The target is a DUF306 domain-containing protein from Cytophagales.

Target sequence: MRLSLPLLLLLGACQTTAPTTETTTSAAPATPPAELRGTRWLLHALDKQPTTPTAGKEVYLQLNTTELQAEGQAGCNRFRGNIELPATGQLRFGPLMATKMACPDLTIETGFMSALNAARTYRISRDTLRLYGEPAGLPLAELHKGQ

Starting minibinder sequence: QYTPEDDRQSFEFMRQFYGNQLRELQRKHPGDAEALRRFIEKAFREMDEFNAHLPPEELRQRYIDVLQYLLDNSRLTPEQRRFLEEVKRELAAQ

Predicted complex (target, then binder):
């Protein structure tokens, strides 16, 4: 069957070129807050008391990006549980399950798990996540963005 | 430090965890049998890690107990129910 394309429409219009100008953007880019979900949050303090790693293992919390769950390392033991994100600034953990390795000291693990169970709200300032109970007061835990 | 009572409570949390995760799966993918299959396979791999302290026969019983909890506490299509029942029967026969 036959071809045929209509083509064509052009008319050169004489364009008057005006210098256009000026884009002066003076804003230094603000460092955005780290994302709550997907970020590896390393434990820095519990109840404002600085913490140190146990047995060379990072103590951390990470919230899944697509499923409502959390995982992490609370010392020698890993943990996992469901979460709720009812609104921006709100975070609640369901019951947390953990592995059962024997460790010399469970103080950090017990404190961290307790803070997670009590958490109801959060604030992120740059690379710092702070967890708060209800009513909000001093932070239950302070975590810093990892690599 | 770690006690048998802590272990029992941790397992109760594990059943609740998978119950909640299945509820979310069914909300997002209603009646999807393939999604349920992948969910169960993933759940058992995770349970292998979190129950590594148990002998194999007790671990197998925990799989059965989680499946029974899901059967009792979840909205399932007839196809999805048959699948979980089949997996439970296969485990019980080992």

The structures and binding effects described here may be plausible, but all are computed rather than measured.

What does N20G do to the starting design, our first reference? Asn20 lies in the binder's first helix, and its contacts are unknown because this design cannot be reliably placed on the target.

Prediction: The modelled interaction gets stronger. Gly20 just grazes the target's Asn82, so removing the side chain may let the helix approach that strand more closely. N20G is kept, and this candidate becomes the reference.

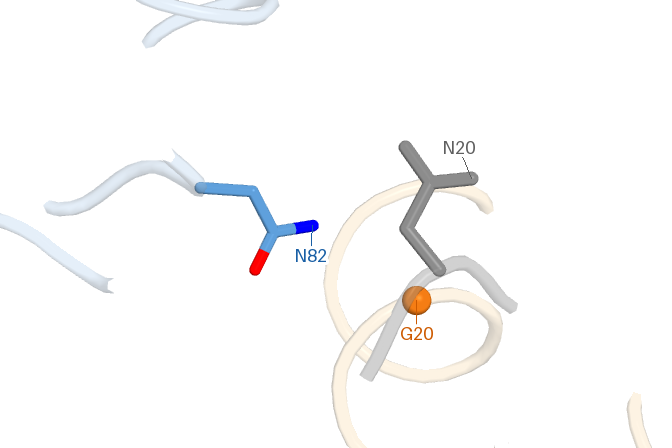
N20G beside the target's Asn82, with the old side chain in gray, the new residue in orange and target residues in blue. Dashes in these pictures mark polar contacts in a single prediction; a bond that most other predictions lack is treated as absent in the text.

What happens when Q21Y and E49Y put a tyrosine on each of the first two helices? The binder's Gln21 hydrogen-bonds to the target's Gln69 and Asn82, while its Glu49 forms a salt bridge with the target's Arg78.

Prediction: The predicted effect is strongly negative, and the reference stays. The candidate has no dependable placement on the target. Bulky rings probably cannot reproduce those polar pairings, though either change could be responsible.

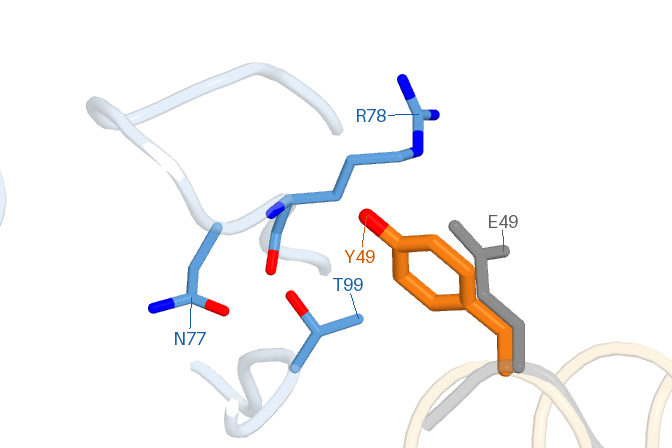
E49Y, with the candidate laid onto the reference's pose, near the target's Asn77, Arg78 and Thr99.

How does the first helix respond to F13N and F17Y? Its Phe13 rests against the target's Pro95, and its Phe17 covers the target's Gln69, Arg80, Gly81, Asn82 and Met97, with a backbone hydrogen bond to Asn82.

Prediction: Predicted affinity increases greatly, and both changes enter the reference. Tyr17 keeps the same partners, while Asn13 retains the target's Pro95 and adds contact with Leu96, including a hydrogen bond to its backbone. The binder's Gln21 loses its bond to the target's Gln69. Anchoring an amide to the loop backbone may explain the gain, but neither change is tested alone.

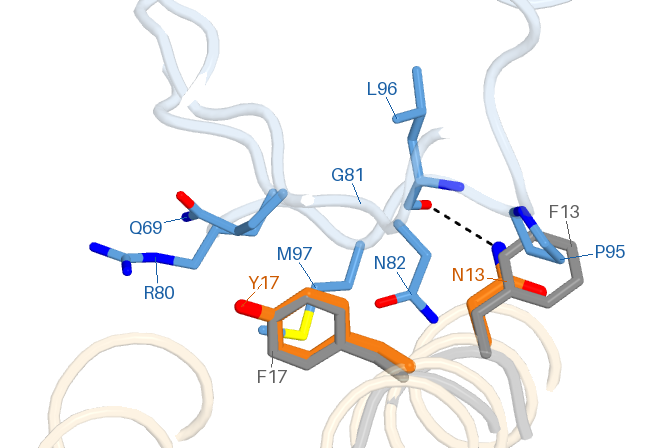
F13N and F17Y with the target's Gln69, Arg80 to Asn82, and Pro95 to Met97.

What follows from replacing two glutamates through E24R and E49H? In the first helix, Glu24 lies against the target's Leu68; in the second, Glu49 pairs with the target's Arg78.

Prediction: The modelled interaction gets weaker, so neither change is kept. Arg24 hydrogen-bonds to the target's Asn82 and the backbones of Leu68 and Ile83, while His49 touches the target's Thr99 and forms no salt bridge. Losing that charge pair may contribute, although the arginine could carry its own cost.

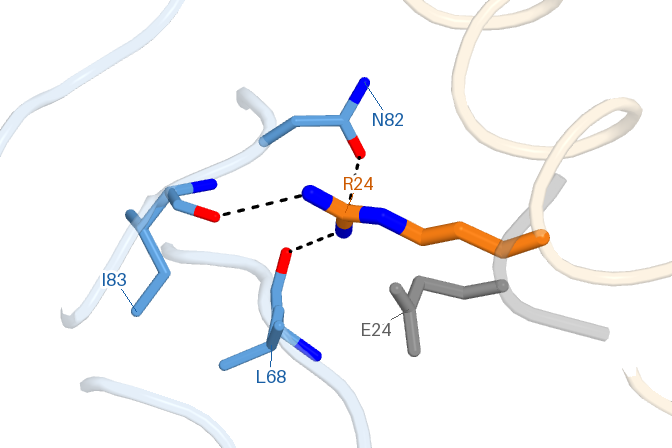
E24R beside the target's Leu68, Asn82 and Ile83.

Does it matter which positive residue occupies position 28 of the first helix? K28R replaces a lysine that hydrogen-bonds to the backbone of the target's Thr66.

Prediction: Predicted affinity is essentially unchanged, and the reference keeps Lys28. Arg28 makes no lasting contact with the target, which suggests that this hydrogen bond contributes little.

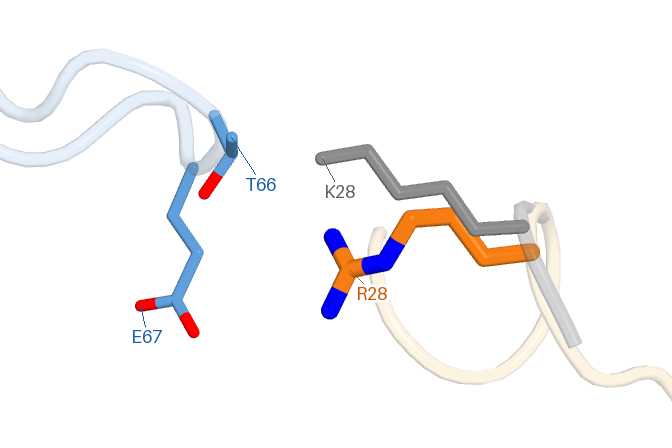
K28R near the target's Thr66 and Glu67.

What do S10N and N51E do together? Ser10, in the binder's first helix, hydrogen-bonds to the target's Lys100, whereas Asn51, in the second, has no consistent partner on the target.

Prediction: The predicted effect is large and positive, making this candidate the reference. Asn10 lies against the target's Met97 and Lys100 and hydrogen-bonds to the backbone of Ala98. Glu51 forms a salt bridge with the same lysine, and the binder's Lys28 gains one with the target's Glu67. Holding one target loop from two helices probably helps, though the credit cannot be divided between the changes.

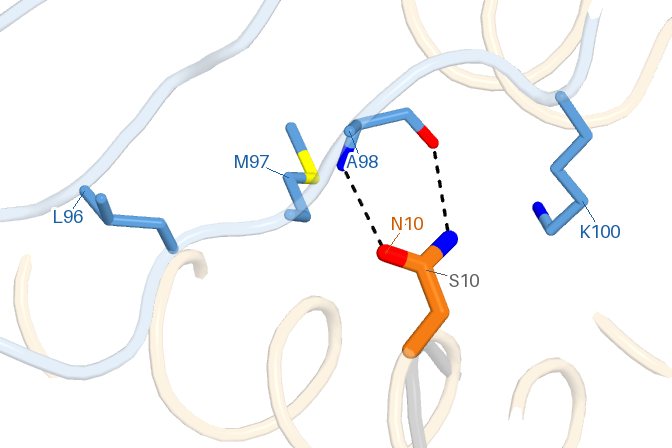
S10N among the target's Leu96, Met97, Ala98 and Lys100.

How does that loop respond to N10Y and M14R? The binder's Asn10 has the contacts just described, and Met14, one helical turn away, also touches the target's Met97.

Prediction: Predicted affinity decreases sharply, and both changes are dropped. No trustworthy arrangement of the complex emerges. Tyrosine may be too large to reproduce the amide's backbone bond, and arginine may be a poor neighbor for a nonpolar methionine.

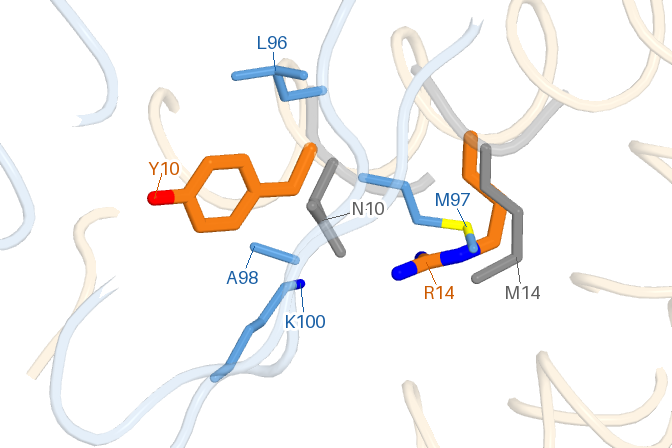
N10Y and M14R with the target's Leu96, Met97, Ala98 and Lys100.

What if Y2L is combined with N13F, which restores the starting residue at position 13? Tyr2, in a binder loop, leans on the target's Lys100. The binder's Asn13 touches the target's Pro95, Leu96 and Met97 and bonds to the Leu96 backbone.

Prediction: The modelled interaction gets much weaker, leaving the reference in place. Leu2 and Phe13 touch the same partners as before, but the backbone bond disappears, and the binder's Glu24 loses the target's Leu68. A phenyl ring cannot replace an amide's hydrogen bond, which is a likely cause, although Y2L may share the blame.

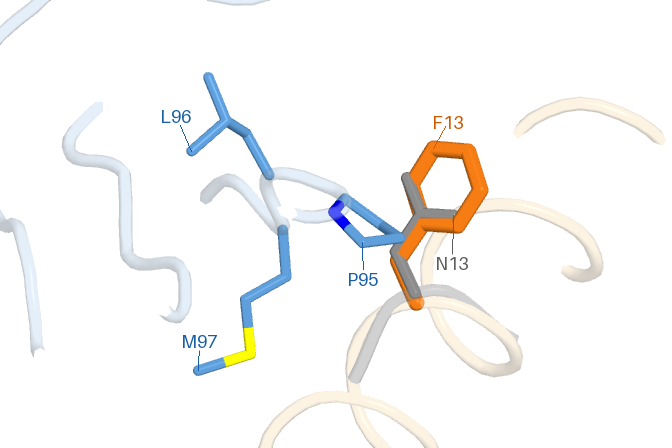
N13F against the target's Pro95, Leu96 and Met97.

Where do N13L and G20A take the design? Both are in the first helix, where Asn13 bonds to the backbone of the target's Leu96 and Gly20 lightly brushes the target's Asn82.

Prediction: The predicted effect is strongly negative, and neither change is carried forward. The candidate cannot be positioned with confidence, so there are no new contacts to inspect. Leucine is close to asparagine in size but lacks its polar group, and even alanine's methyl might crowd the target's strand.

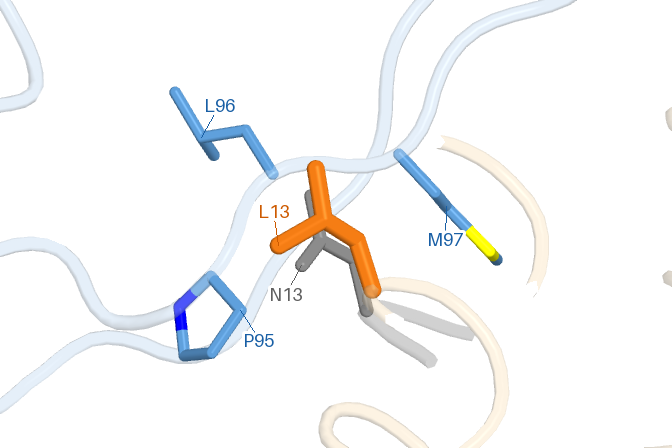
N13L with the target's Pro95, Leu96 and Met97.

What is the effect of Y2E with F50T? The binder's Tyr2 touches the target's Lys100. Phe50, in the second helix, spans the target's Arg78, Phe79 and Arg80 on a strand and Met97, Ala98 and Thr99 on a loop, while its backbone bonds to Lys100.

Prediction: Predicted affinity decreases, and the reference stands. Glu2 still touches the target's Lys100, but Thr50 only skims the surface. A new salt bridge between the binder's Glu49 and the target's Arg80 does not rescue the candidate. Threonine is probably too small to fill the ring's place, though its effect is not isolated.

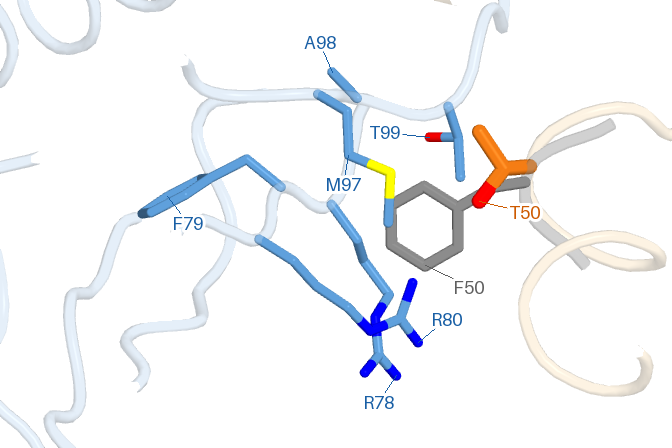
F50T with the target's Arg78 to Arg80 and Met97 to Thr99.

What does removing one hydroxyl through Y18F do? Tyr18 sits in the binder's first helix and makes only marginal contact with the target's Met97.

Prediction: The predicted effect is about neutral, and Tyr18 stays. Phe18 has no persistent target contact, and the binder shifts. Among the adjustments, its Gln16 reaches the target's Pro95 and its Glu49 pairs with Arg80, while its Gln21 and Phe50 lose packing against the target's Gln69 and Arg78, respectively. These gains and losses may roughly cancel.

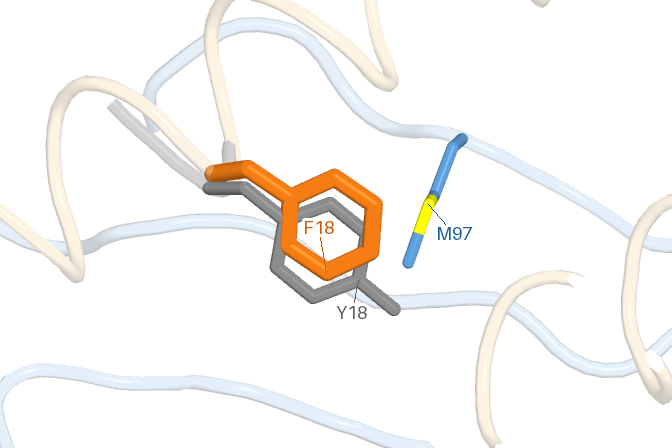
Y18F near the target's Met97.

How does a candidate carrying Y2F and F50G fare? The binder's Tyr2 rests on the target's Lys100, and its Phe50 bridges the target's Arg78 to Arg80 strand and Met97 to Thr99 loop.

Prediction: The modelled interaction gets far weaker, and the candidate is set aside. The binder adopts a different pose, with Gly50 making no stable contact and Phe2 lying against the target's Arg80, Met97, Ala98 and Thr99. Removing the ring at position 50 seems to vacate a patch that the other ring occupies without making up the loss.

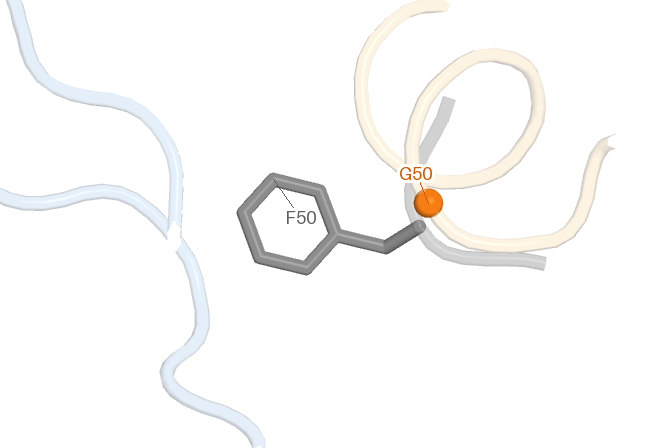
F50G, with the reference laid onto the candidate's pose and no target residue close enough to be drawn.

What happens when Y17A and F50L exchange two rings for aliphatic side chains? The binder's Tyr17 covers the target's Gln69, Arg80, Gly81, Asn82 and Met97, and its Phe50 covers the adjoining patch, sharing Arg80 and Met97.

Prediction: Predicted affinity decreases, so both rings remain. In a shifted pose, Ala17 keeps only its backbone bond to the target's Asn82, and Leu50 reaches only the target's Met97 and Ala98. The binder's Asn13, Gln21 and Glu24 also lose contacts, although its Glu49 pairs with the target's Arg80. This surface appears to need breadth as well as nonpolar character.

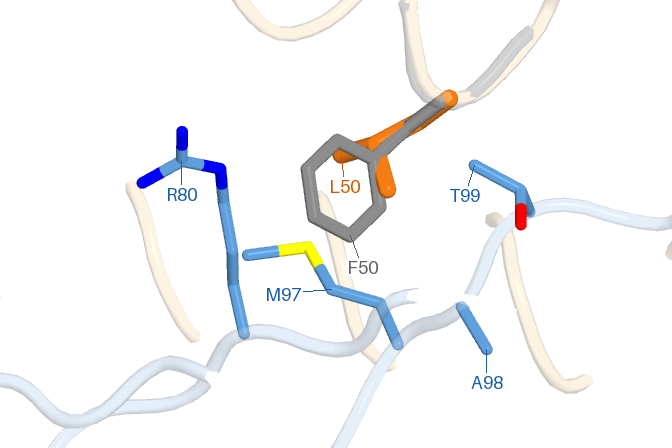
F50L, with the reference laid onto the candidate's pose, beside the target's Arg80 and Met97 to Thr99.

What does E24R do by itself? The binder's Glu24 touches the target's Leu68, and this time its Glu49 is left in place.

Prediction: The predicted effect is negative, and Glu24 is retained. Arg24 touches the target's Leu68 and hydrogen-bonds to Asn82 and the Ile83 backbone, while the binder's Gln21 loses its packing against the target's Gln69. The contacts do not clearly explain the result, but they show that extra hydrogen bonds need not improve a design.

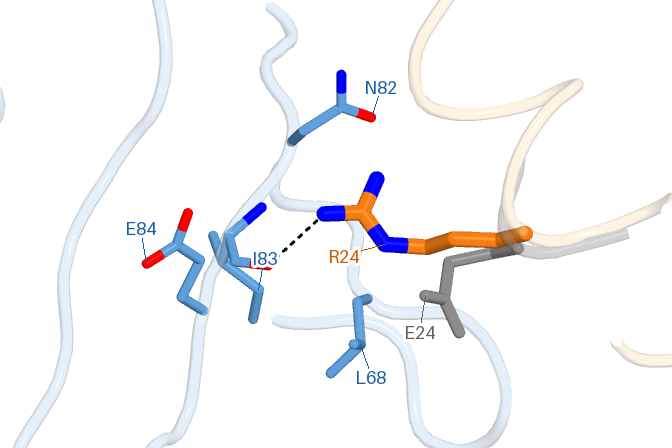
E24R with the target's Leu68, Asn82, Ile83 and Glu84.

What comes of enlarging two neighbors in the second helix with F50Y and E51W? The binder's Phe50 spans the target's strand and loop, and its Glu51 forms a salt bridge with the target's Lys100.

Prediction: Predicted affinity decreases steeply, and the reference is unchanged. Tyr50 preserves the ring's packing and bonds to the backbone of the target's Phe79, but its own backbone bond to Lys100 is gone. Trp51 scarcely reaches that lysine, and the binder's His53 loses it. The loosened hold on the target's Lys100 is a likely cause, though the changes are not separated.

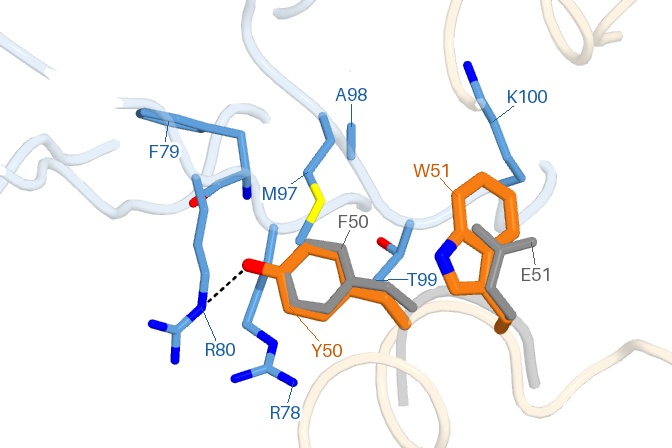
F50Y and E51W with the target's Arg78 to Arg80 and Met97 to Lys100.

How do F50Q and H53E affect the same region? The binder's Phe50 lies across the target's strand and loop, while His53, in a binder loop, rests against the target's Lys100.

Prediction: The modelled interaction gets much weaker, and neither change is adopted. Gln50 keeps contact with the target's Met97 to Thr99 and bonds to the Ala98 backbone, but loses the strand. Glu53 finds no regular partner, and the binder's Asn10 loses the target's Lys100. Glutamine probably covers too little surface, and an opposite charge nearby does not guarantee a salt bridge.

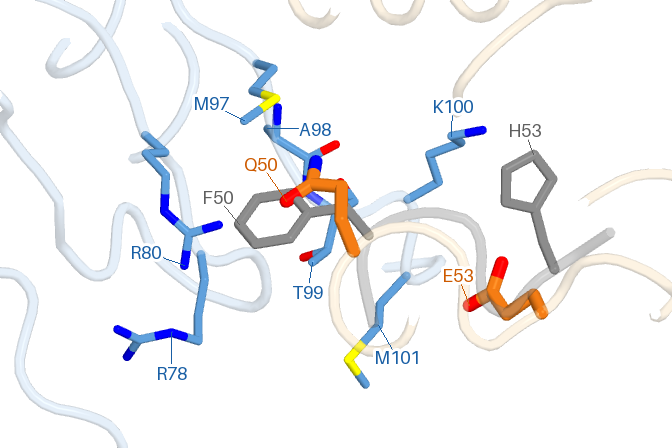
F50Q and H53E with the target's Arg78, Arg80 and Met97 to Met101.

What does Y2F do without an accompanying change? It removes the hydroxyl from the binder's Tyr2, which lies against the target's Lys100.

Prediction: Predicted affinity stays about level, and the reference keeps Tyr2. Phe2 makes the same contact, so the hydroxyl seems dispensable. This points to F50G as the main source of the loss when those two changes are combined.

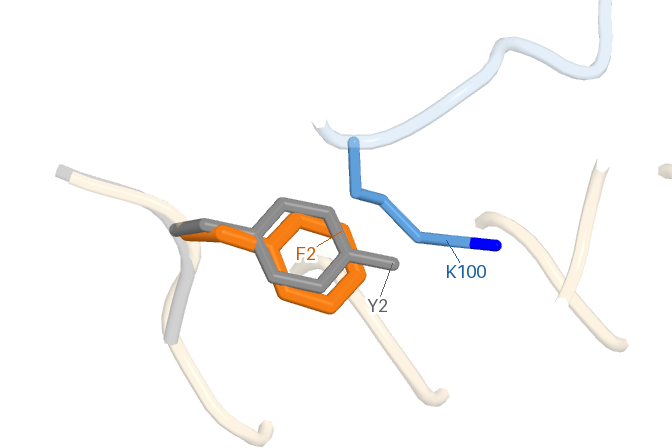
Y2F beside the target's Lys100.

The best design overall is the sixth candidate, which carries S10N, F13N, F17Y, N20G and N51E. Its predicted binding is far stronger than that of the starting design, and its interface is modelled with confidence.

Final sequence: QYTPEDDRQNFENMRQYYGGQLRELQRKHPGDAEALRRFIEKAFREMDEFEAHLPPEELRQRYIDVLQYLLDNSRLTPEQRRFLEEVKRELAAQ

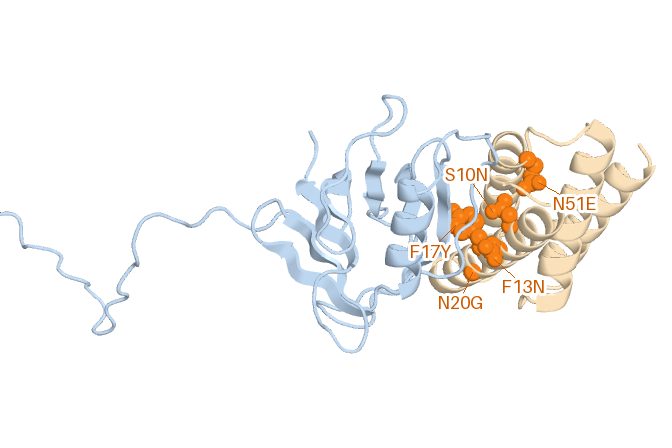
The whole final complex, with the target in pale blue, the binder in pale orange and the side chains that differ from the start as orange spheres.

Against this target, the predictions favor broad aromatic side chains at binder positions 17 and 50, covering the target's Arg78 to Asn82 strand and the loop around Met97. They favor asparagines at binder positions 10 and 13, which bond to the backbones of the target's Ala98 and Leu96, and glycine at position 20, close to the target's Asn82. Around this core, they favor keeping the binder's Met14 against the target's Met97, its Gln21 bonded to the target's Asn82, and its Glu49 and Glu51 paired with the target's Arg78 and Lys100. Most of these preferences rest on paired changes, so the individual roles are inferred.

Conservative changes at binder positions 2, 18 and 28 make little predicted difference. The predictions favor avoiding arginine at 24 and, with less certainty about each residue's share, smaller side chains at 17 and 50, nonpolar ones at 13, added size at 20, a positive charge at 14, and bulky rings in place of the polar residues at 10, 21, 49 and 51.